Our target was an RNA-binding S4 domain-containing protein from Sphingomonadales: MRIDRLLWMLRMAKTRSQAQALVAKGHVRLNGRRVLRAACGVGTGDVLVLPMASGVRVIAIDALPARRGPADEARRHYHEIESVSQQATDA

Our starting binder was this nanobody: EVQVVESGGGLVQPGGSLRLSCAASGFASSAIIVAMGWYRQAPGNQHERVAIINYSGNATYPDSVKGRFTISRDNAKNTGYLQMNSLKSEDTAVYYCAALIRGGEFLMYWGQGTQVTVSS

A model of the two together, with the target as the first chain:
Amino acid sequence: MRIDRLLWMLRMAKTRSQAQALVAKGHVRLNGRRVLRAACGVGTGDVLVLPMASGVRVIAIDALPARRGPADEARRHYHEIESVSQQATDA
Amino acid sequence: EVQVVESGGGLVQPGGSLRLSCAASGFASSAIIVAMGWYRQAPGNQHERVAIINYSGNATYPDSVKGRFTISRDNAKNTGYLQMNSLKSEDTAVYYCAALIRGGEFLMYWGQGTQVTVSS
């Protein structure tokens, strides 16, 4: 599945254009690699590093969605591995 | 250089058990393993993630292995484990360990794989 479509379906972006813009900023990572194209393929089992307004999110894809559904449906397709804390954690 | 090395594969009968180990090394002491995962691939199939565990020990599994497989990790040893119980012929695959390591970036490292064969 295209990463821009996945991000839109998982409600990481409100529109496909916003998903494309998020990818175009160059800070999304797929399995540790920088994503260079919005058409980049993503599948079940992949790990995404997402730069979000609240901080960096690390999510694991558990299933590919069939549609853009409500937020609770979207959450069944991934889970959080780690979020970068907003707290300073130098210690 | 960062290395991920699996061990513990082999041949077992249906209903049997195996324990896989995954040792990660060669990264800076300031880096942490954010997550460890186990993936499998049988001939003709796509890779399937069968377990993933974060730094805090929170683990998730797909329905295909839930209740039969248990992932664990020892953060002090940078080692992960996959306990596989009630094995079925459908579990026959090459099993790969992956480590997501946060240093300056989030990078994923893969082992070479270990064969698990379930056959009567």

Residues are numbered sequentially along each chain, not by an antibody scheme. The site lay mostly on the target's strands, where Val47, Val49, Val56, Val58 and Ile81 offered hydrophobic surface, accompanied by polar residues such as Arg29, Asn31, Asp62, His79 and Glu82. The nanobody met it with all three CDR loops and with two framework residues, Tyr39 and Arg49.

Every structure and every change in binding here came from a computational prediction, not a measurement. Each candidate carried one substitution in the best design so far, which we'll call the parent.

## Candidate 1: Leu100Glu

We began in CDR3, where the binder's Leu100 only grazed the target's Val47 and Val58. For the Leu100Glu variant, binding was expected to be far weaker than the parent's. No reliable pose emerged. Even a light contact can lie in hydrophobic surroundings, and placing a charge beside those valines was probably costly.

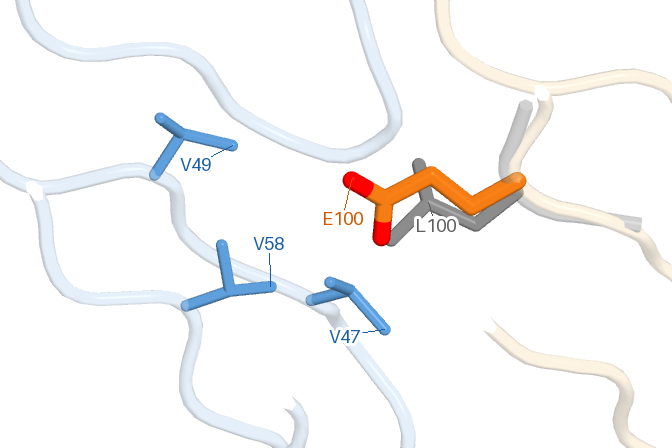
Leu100Glu laid onto the parent's pose near target Val47, Val49 and Val58, with the old side chain gray, the new one orange and target residues blue. These views use one predicted model apiece and draw its polar contacts as dashes; some don't hold up in repeat predictions, and the text doesn't count them.

## Candidate 2: Thr60Ser

In CDR2, Thr60 packed against the target's His79 and hydrogen-bonded to it. With Thr60Ser introduced, predicted affinity held about steady, and we kept the parent. Serine retained the packing without the hydrogen bond, which suggested that threonine's bond contributed little.

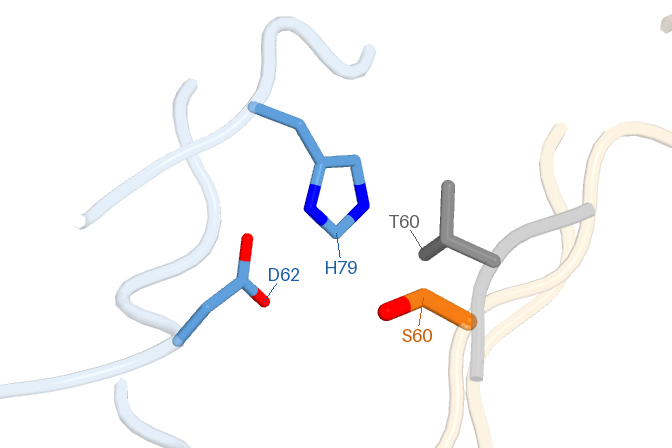
Thr60Ser with the target's Asp62 and His79.

## Candidate 3: Ile52Val

Ile52, also in CDR2, rested against the target's Ile81. Incorporating Ile52Val was predicted to reduce affinity sharply, and the complex could not be placed with confidence. Valine is just one carbon smaller, so this hydrophobic contact may have needed isoleucine's full reach.

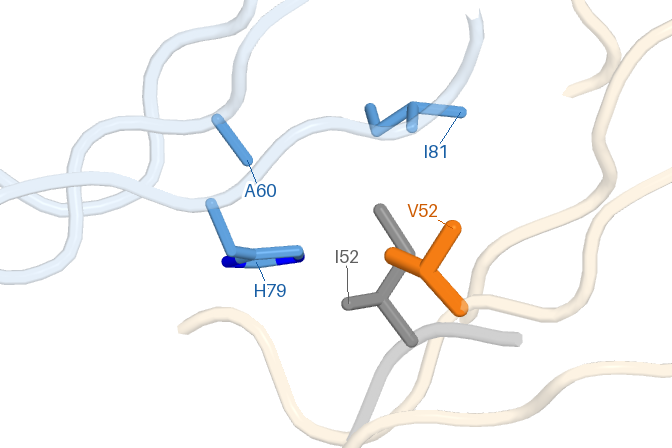
Ile52Val beside target residues Ala60, His79 and Ile81.

## Candidate 4: Ala35Val

The target's Ile81 also touched Ala35 in the binder's CDR1. We modified the binder through Ala35Val, and its computed affinity fell steeply. There was no dependable pose to inspect, but a branched side chain may have crowded a space suited to alanine's methyl group.

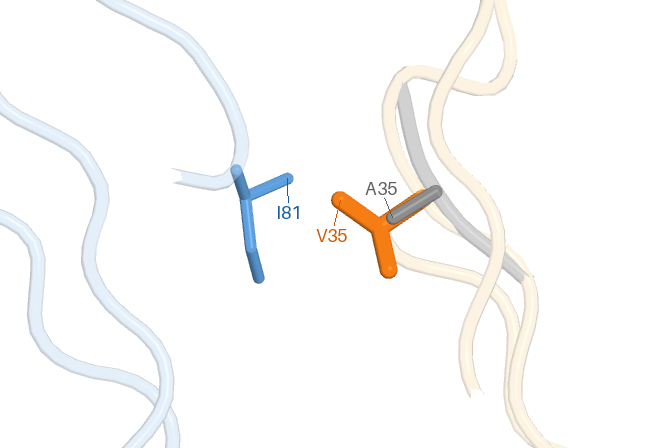
Ala35Val superimposed on the parent's pose, with the target's Ile81.

## Candidate 5: Ala35Tyr

Next, that same alanine against the target's Ile81 became an aromatic residue. In terms of predicted binding, Ala35Tyr made the binder inferior to the parent. The pose was again uncertain. Crowding remained plausible, although tyrosine cost less than the smaller valine, so size alone could not explain the penalty.

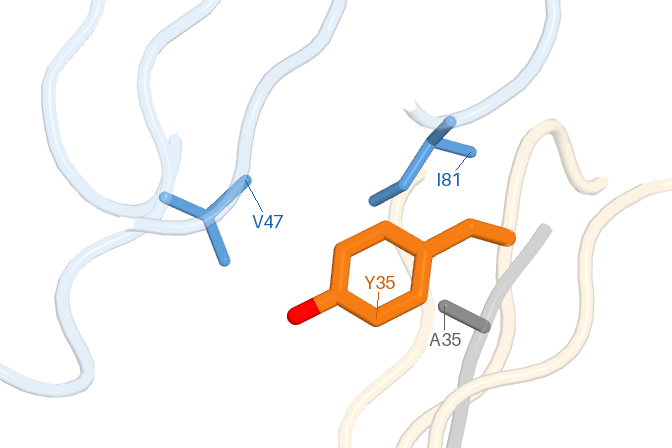
Ala35Tyr with the target's Val47 and Ile81.

## Candidate 6: Met108Thr

Back in CDR3, Met108 lay against the target's Asn31 and Val47. The Met108Thr variant's modelled affinity sank far below the parent's, with no trustworthy pose. Threonine is short, branched and polar, and probably could not cover the surface that methionine's flexible chain had reached.

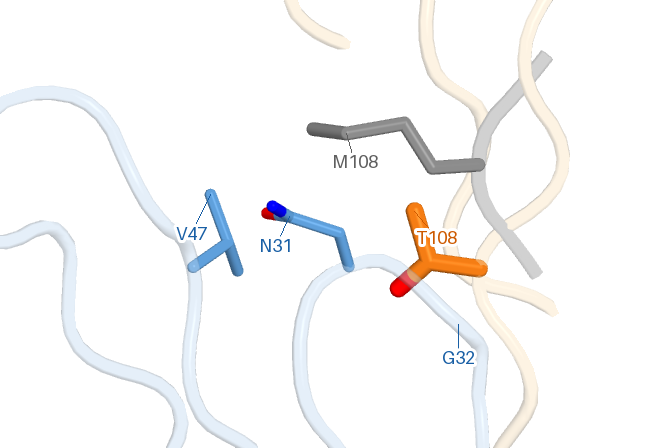
Met108Thr near target residues Asn31, Gly32 and Val47.

## Candidate 7: Thr60His

We returned to Thr60 in CDR2, with its packing and hydrogen bond to the target's His79. For the Thr60His variant, binding was expected to be stronger than the parent's, and it became the new parent. Histidine made the same kinds of contact with His79, so the contacts alone did not explain the gain. Its ring perhaps offered a broader packing surface or better hydrogen-bond geometry.

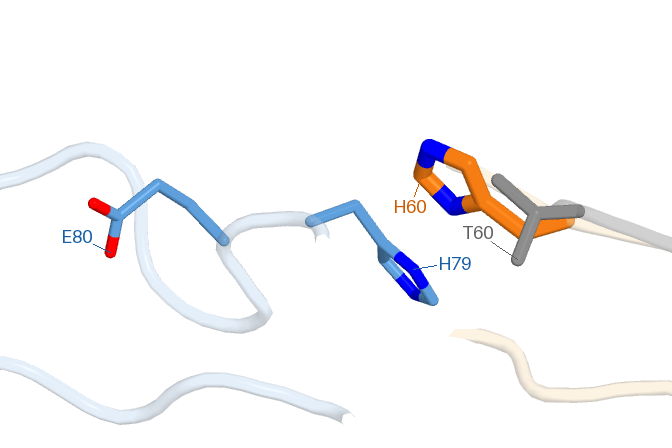
Thr60His alongside the target's His79 and Glu80.

## Candidate 8: Ala35Trp

The binder now carried His60, and its Ala35 still touched the target's Ile81. With Ala35Trp introduced, predicted affinity fell a long way.

Tryptophan packed against the target's Val47 and Ile81, but the pose shifted. Binder Ile32 reached target Val84, and binder Asn54 engaged target Glu82. Meanwhile, binder Val34 left Glu82, and binder Arg49 lost its packing on target Gly45 and its hydrogen bond to the backbone of target Ile61. The bulky ring apparently made room by displacing the nanobody, at a cost the new contacts did not repay.

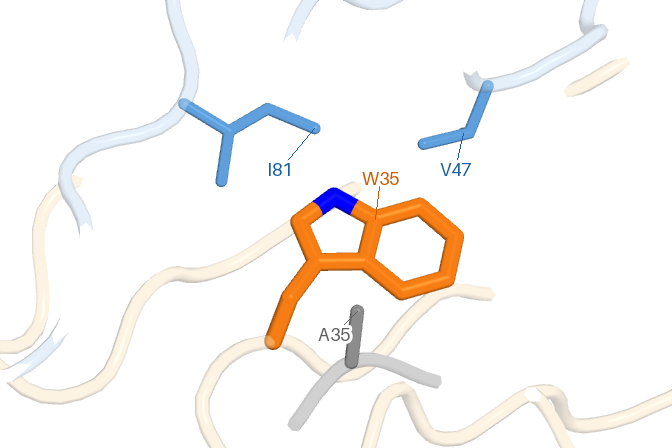
Ala35Trp with target residues Val47 and Ile81.

## Candidate 9: Ile52Val

We revisited the CDR2 isoleucine that rested on the target's Ile81, now in the His60 parent. Incorporating Ile52Val was again predicted to reduce affinity greatly. Valine merely brushed the target's His79 and Ile81, and the pose moved. Binder Leu100 gained packing on target Val58, but the framework lost Tyr39's packing on target Gly45 and Arg49's bond to the target's Ile61 backbone. A small loss of reach seemed to unsettle the wider interface.

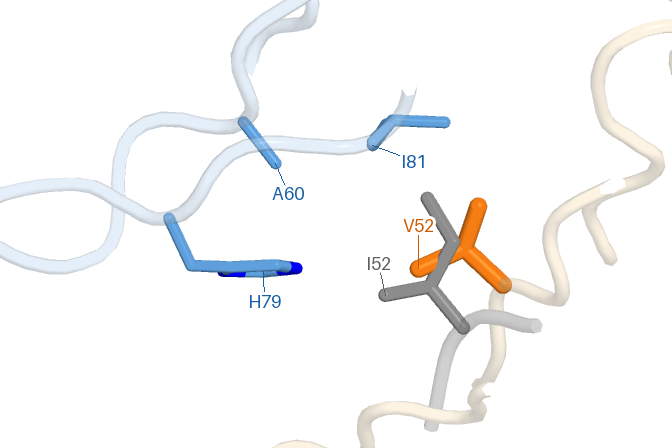
Ile52Val with the target's Ala60, His79 and Ile81.

## Candidate 10: Leu107Val

Leu107 in CDR3 made only glancing contact with the target's Arg29 and Gly32. We modified the binder through Leu107Val, and its computed affinity stayed about level, so the parent was retained. Valine skimmed Gly32 alone. This position probably contributed little to the interface and could tolerate a shorter hydrophobic side chain.

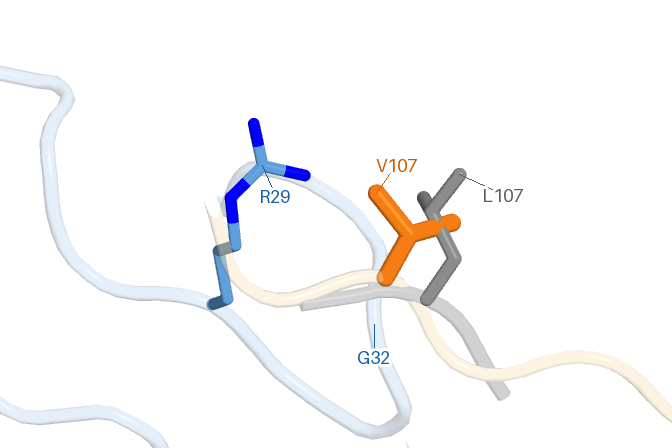
Leu107Val near target residues Arg29 and Gly32.

## Candidate 11: Ala35Val

In the His60 parent, we again put valine in place of the CDR1 alanine that touched the target's Ile81. In terms of predicted binding, Ala35Val left the binder far inferior to the parent.

Valine kept the Ile81 contact, binder Leu100 gained packing on target Val49 and Val58, and binder Glu105 formed a salt bridge with target Arg34. However, binder Tyr39 lost its packing and backbone hydrogen bond at target Gly45, and binder Arg49 lost its bond to target Ile61. As with tryptophan, added bulk here appeared to disturb the framework's hold.

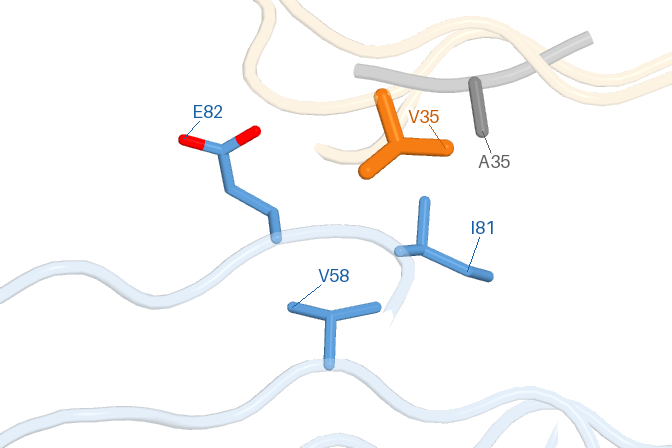
Ala35Val with the target's Val58, Ile81 and Glu82.

## Candidate 12: Met108Glu

In this parent, Met108 of CDR3 leaned on the target's Asn31. The Met108Glu variant's modelled affinity dropped far below the parent's, and no convincing pose was found. Glutamate has roughly methionine's length, but its charged tip was probably a poor match for a surface that included the target's Val47.

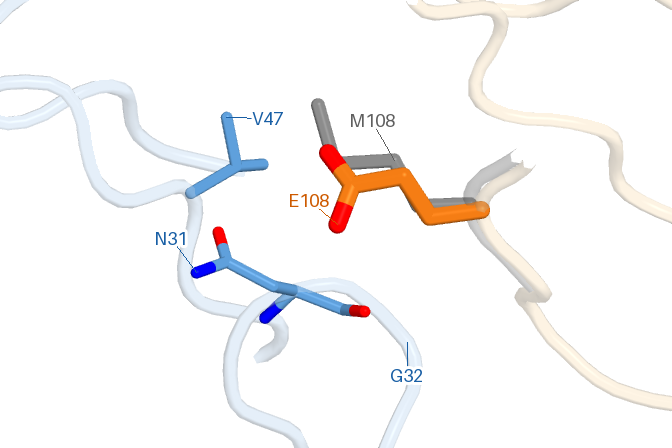
Met108Glu laid onto the parent's pose, beside target Asn31, Gly32 and Val47.

## Candidate 13: Phe106Tyr

Phe106 in CDR3 sat on the hydrophobic patch formed by the target's Val49, Val56 and Val58. For the Phe106Tyr variant, binding was expected to be far stronger than the parent's, and we carried it forward together with His60. Tyrosine preserved the packing and added a hydrogen bond to the target's Glu82. The likely advantage was that its hydroxyl found a polar partner while the ring stayed on the valines.

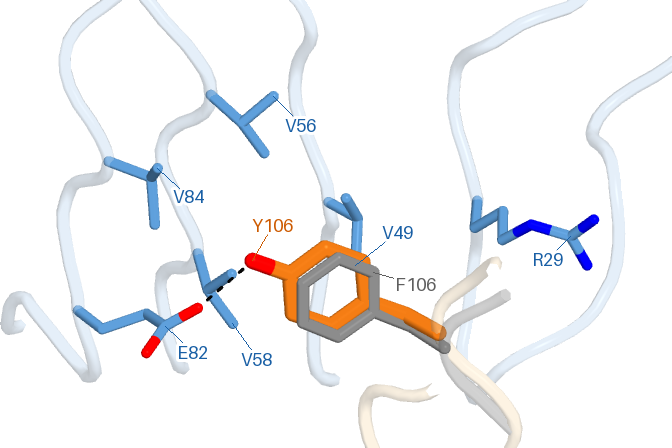
Phe106Tyr among target residues Arg29, Val49, Val56, Val58, Glu82 and Val84.

## Candidate 14: Met108Tyr

The new parent's Met108 contacted the target's Asn31 and Val47. With Met108Tyr introduced, predicted affinity fell sharply. Tyrosine touched the same residues, so the contacts offered no clear explanation. Taken with threonine and glutamate, the result suggested a preference for methionine's combination of length, flexibility and nonpolar character.

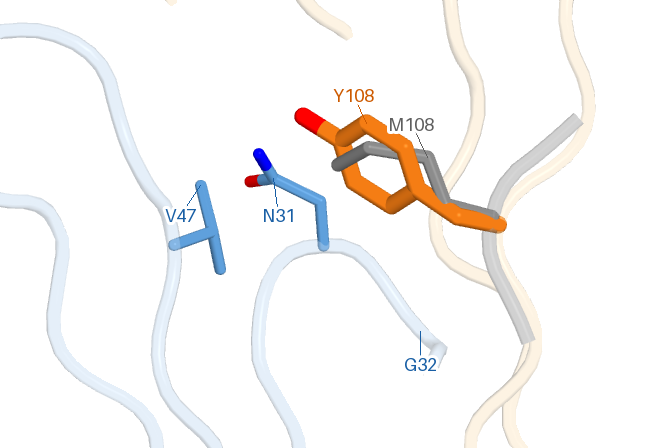
Met108Tyr with the target's Asn31, Gly32 and Val47.

## Candidate 15: Tyr106Leu

The binder's Tyr106 covered the target's Val49, Val56 and Val58 and hydrogen-bonded to its Glu82. Incorporating Tyr106Leu was predicted to cut affinity severely. Of those contacts, leucine kept only Val49. Hydrogen bonds also disappeared from binder Arg49 and Asn54 to the target backbone at Gly45 and Ile81, and from binder His60 to target His79. Hydrophobicity alone seemed insufficient without the ring's breadth and its hydroxyl.

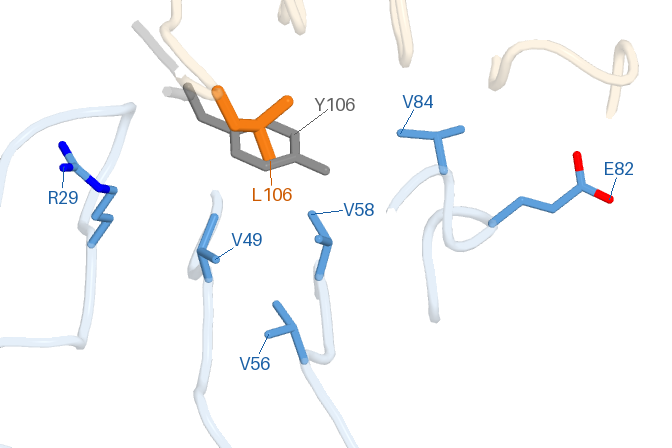
Tyr106Leu among the target's Arg29, Val49, Val56, Val58, Glu82 and Val84.

## Candidate 16: Asn54Leu

Asn54 in CDR2 packed against the target's Ile81 and hydrogen-bonded to its backbone. We modified the binder through Asn54Leu, and its computed affinity fell. Leucine kept the packing, but its side chain could not form the bond. Binder Val34 and Leu100 gained contact with Ile81 while binder Ile52 lost it, and binder Glu105 stopped packing on target Arg29. The rearranged packing probably could not make up for the missing amide.

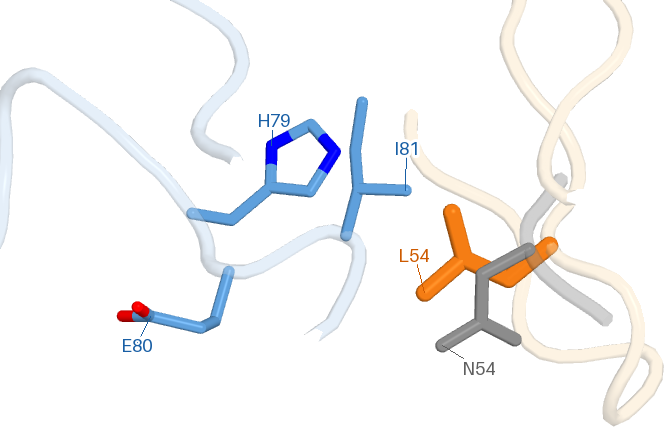
Asn54Leu beside target residues His79, Glu80 and Ile81.

## Candidate 17: Tyr106Gln

We returned to the binder's Tyr106, with its ring on the target's valine patch and its hydroxyl bonded to target Glu82. The Tyr106Gln variant's modelled affinity sank far below the parent's, and the pose was unreliable. Glutamine can form hydrogen bonds, but presumably lacked the broad nonpolar face that suited the valines.

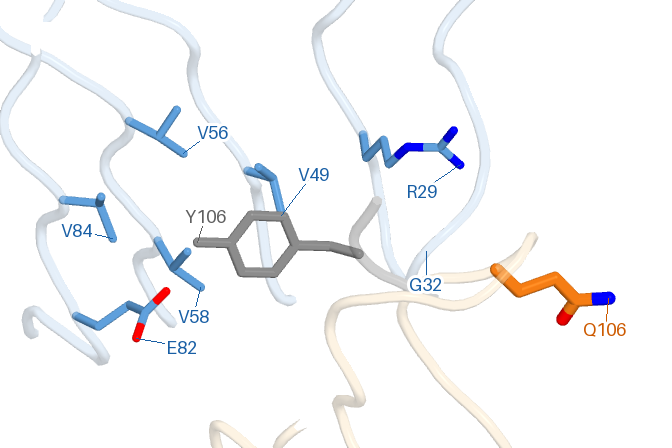
Tyr106Gln superimposed on the parent's pose, with target residues including Val49, Val56, Val58 and Glu82.

## What the predictions favored

The best design was candidate 13, Thr60His/Phe106Tyr relative to the start: EVQVVESGGGLVQPGGSLRLSCAASGFASSAIIVAMGWYRQAPGNQHERVAIINYSGNAHYPDSVKGRFTISRDNAKNTGYLQMNSLKSEDTAVYYCAALIRGGEYLMYWGQGTQVTVSS

Its interface was modelled with confidence, and it was predicted to bind far better than the starting nanobody.

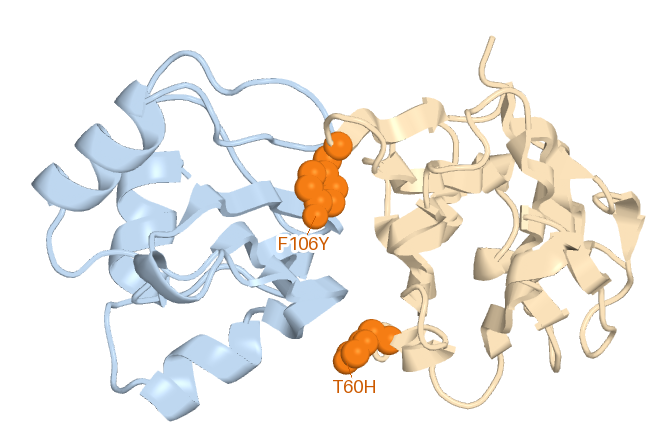
The whole final complex, with the target pale blue, the binder pale orange and the Thr60His/Phe106Tyr side chains as orange spheres.

So what did this target want from a binder? In CDR3, the predictions favored an aromatic ring at position 106 over the target's Val49, Val56 and Val58, best supplied by tyrosine, which also reached target Glu82. At binder position 108, they favored flexible, nonpolar methionine against target Asn31 and Val47. Around the target's Ile81, they preferred a small alanine at binder position 35, a full-length isoleucine at 52 and a backbone-bonding asparagine at 54. Histidine at 60 was the best partner tried for target His79.

The final design also had hydrogen bonds from framework Tyr39 and Arg49 to the target backbone, and salt bridges from binder Arg49, Arg102 and Glu105 to target Asp62, Glu82 and Arg29, respectively, though none of those binder positions was varied.

Serine at binder position 60 and valine at 107 made little predicted difference. The substitutions to avoid were added bulk at 35, a shorter chain at 52, leucine at 54, a negative charge at 100, loss of the ring at 106, and threonine, glutamate or tyrosine at 108. Above all, the predictions favored side chains that kept the existing packing and the hydrogen bonds to the target's backbone, since new contacts gained at their expense did not pay.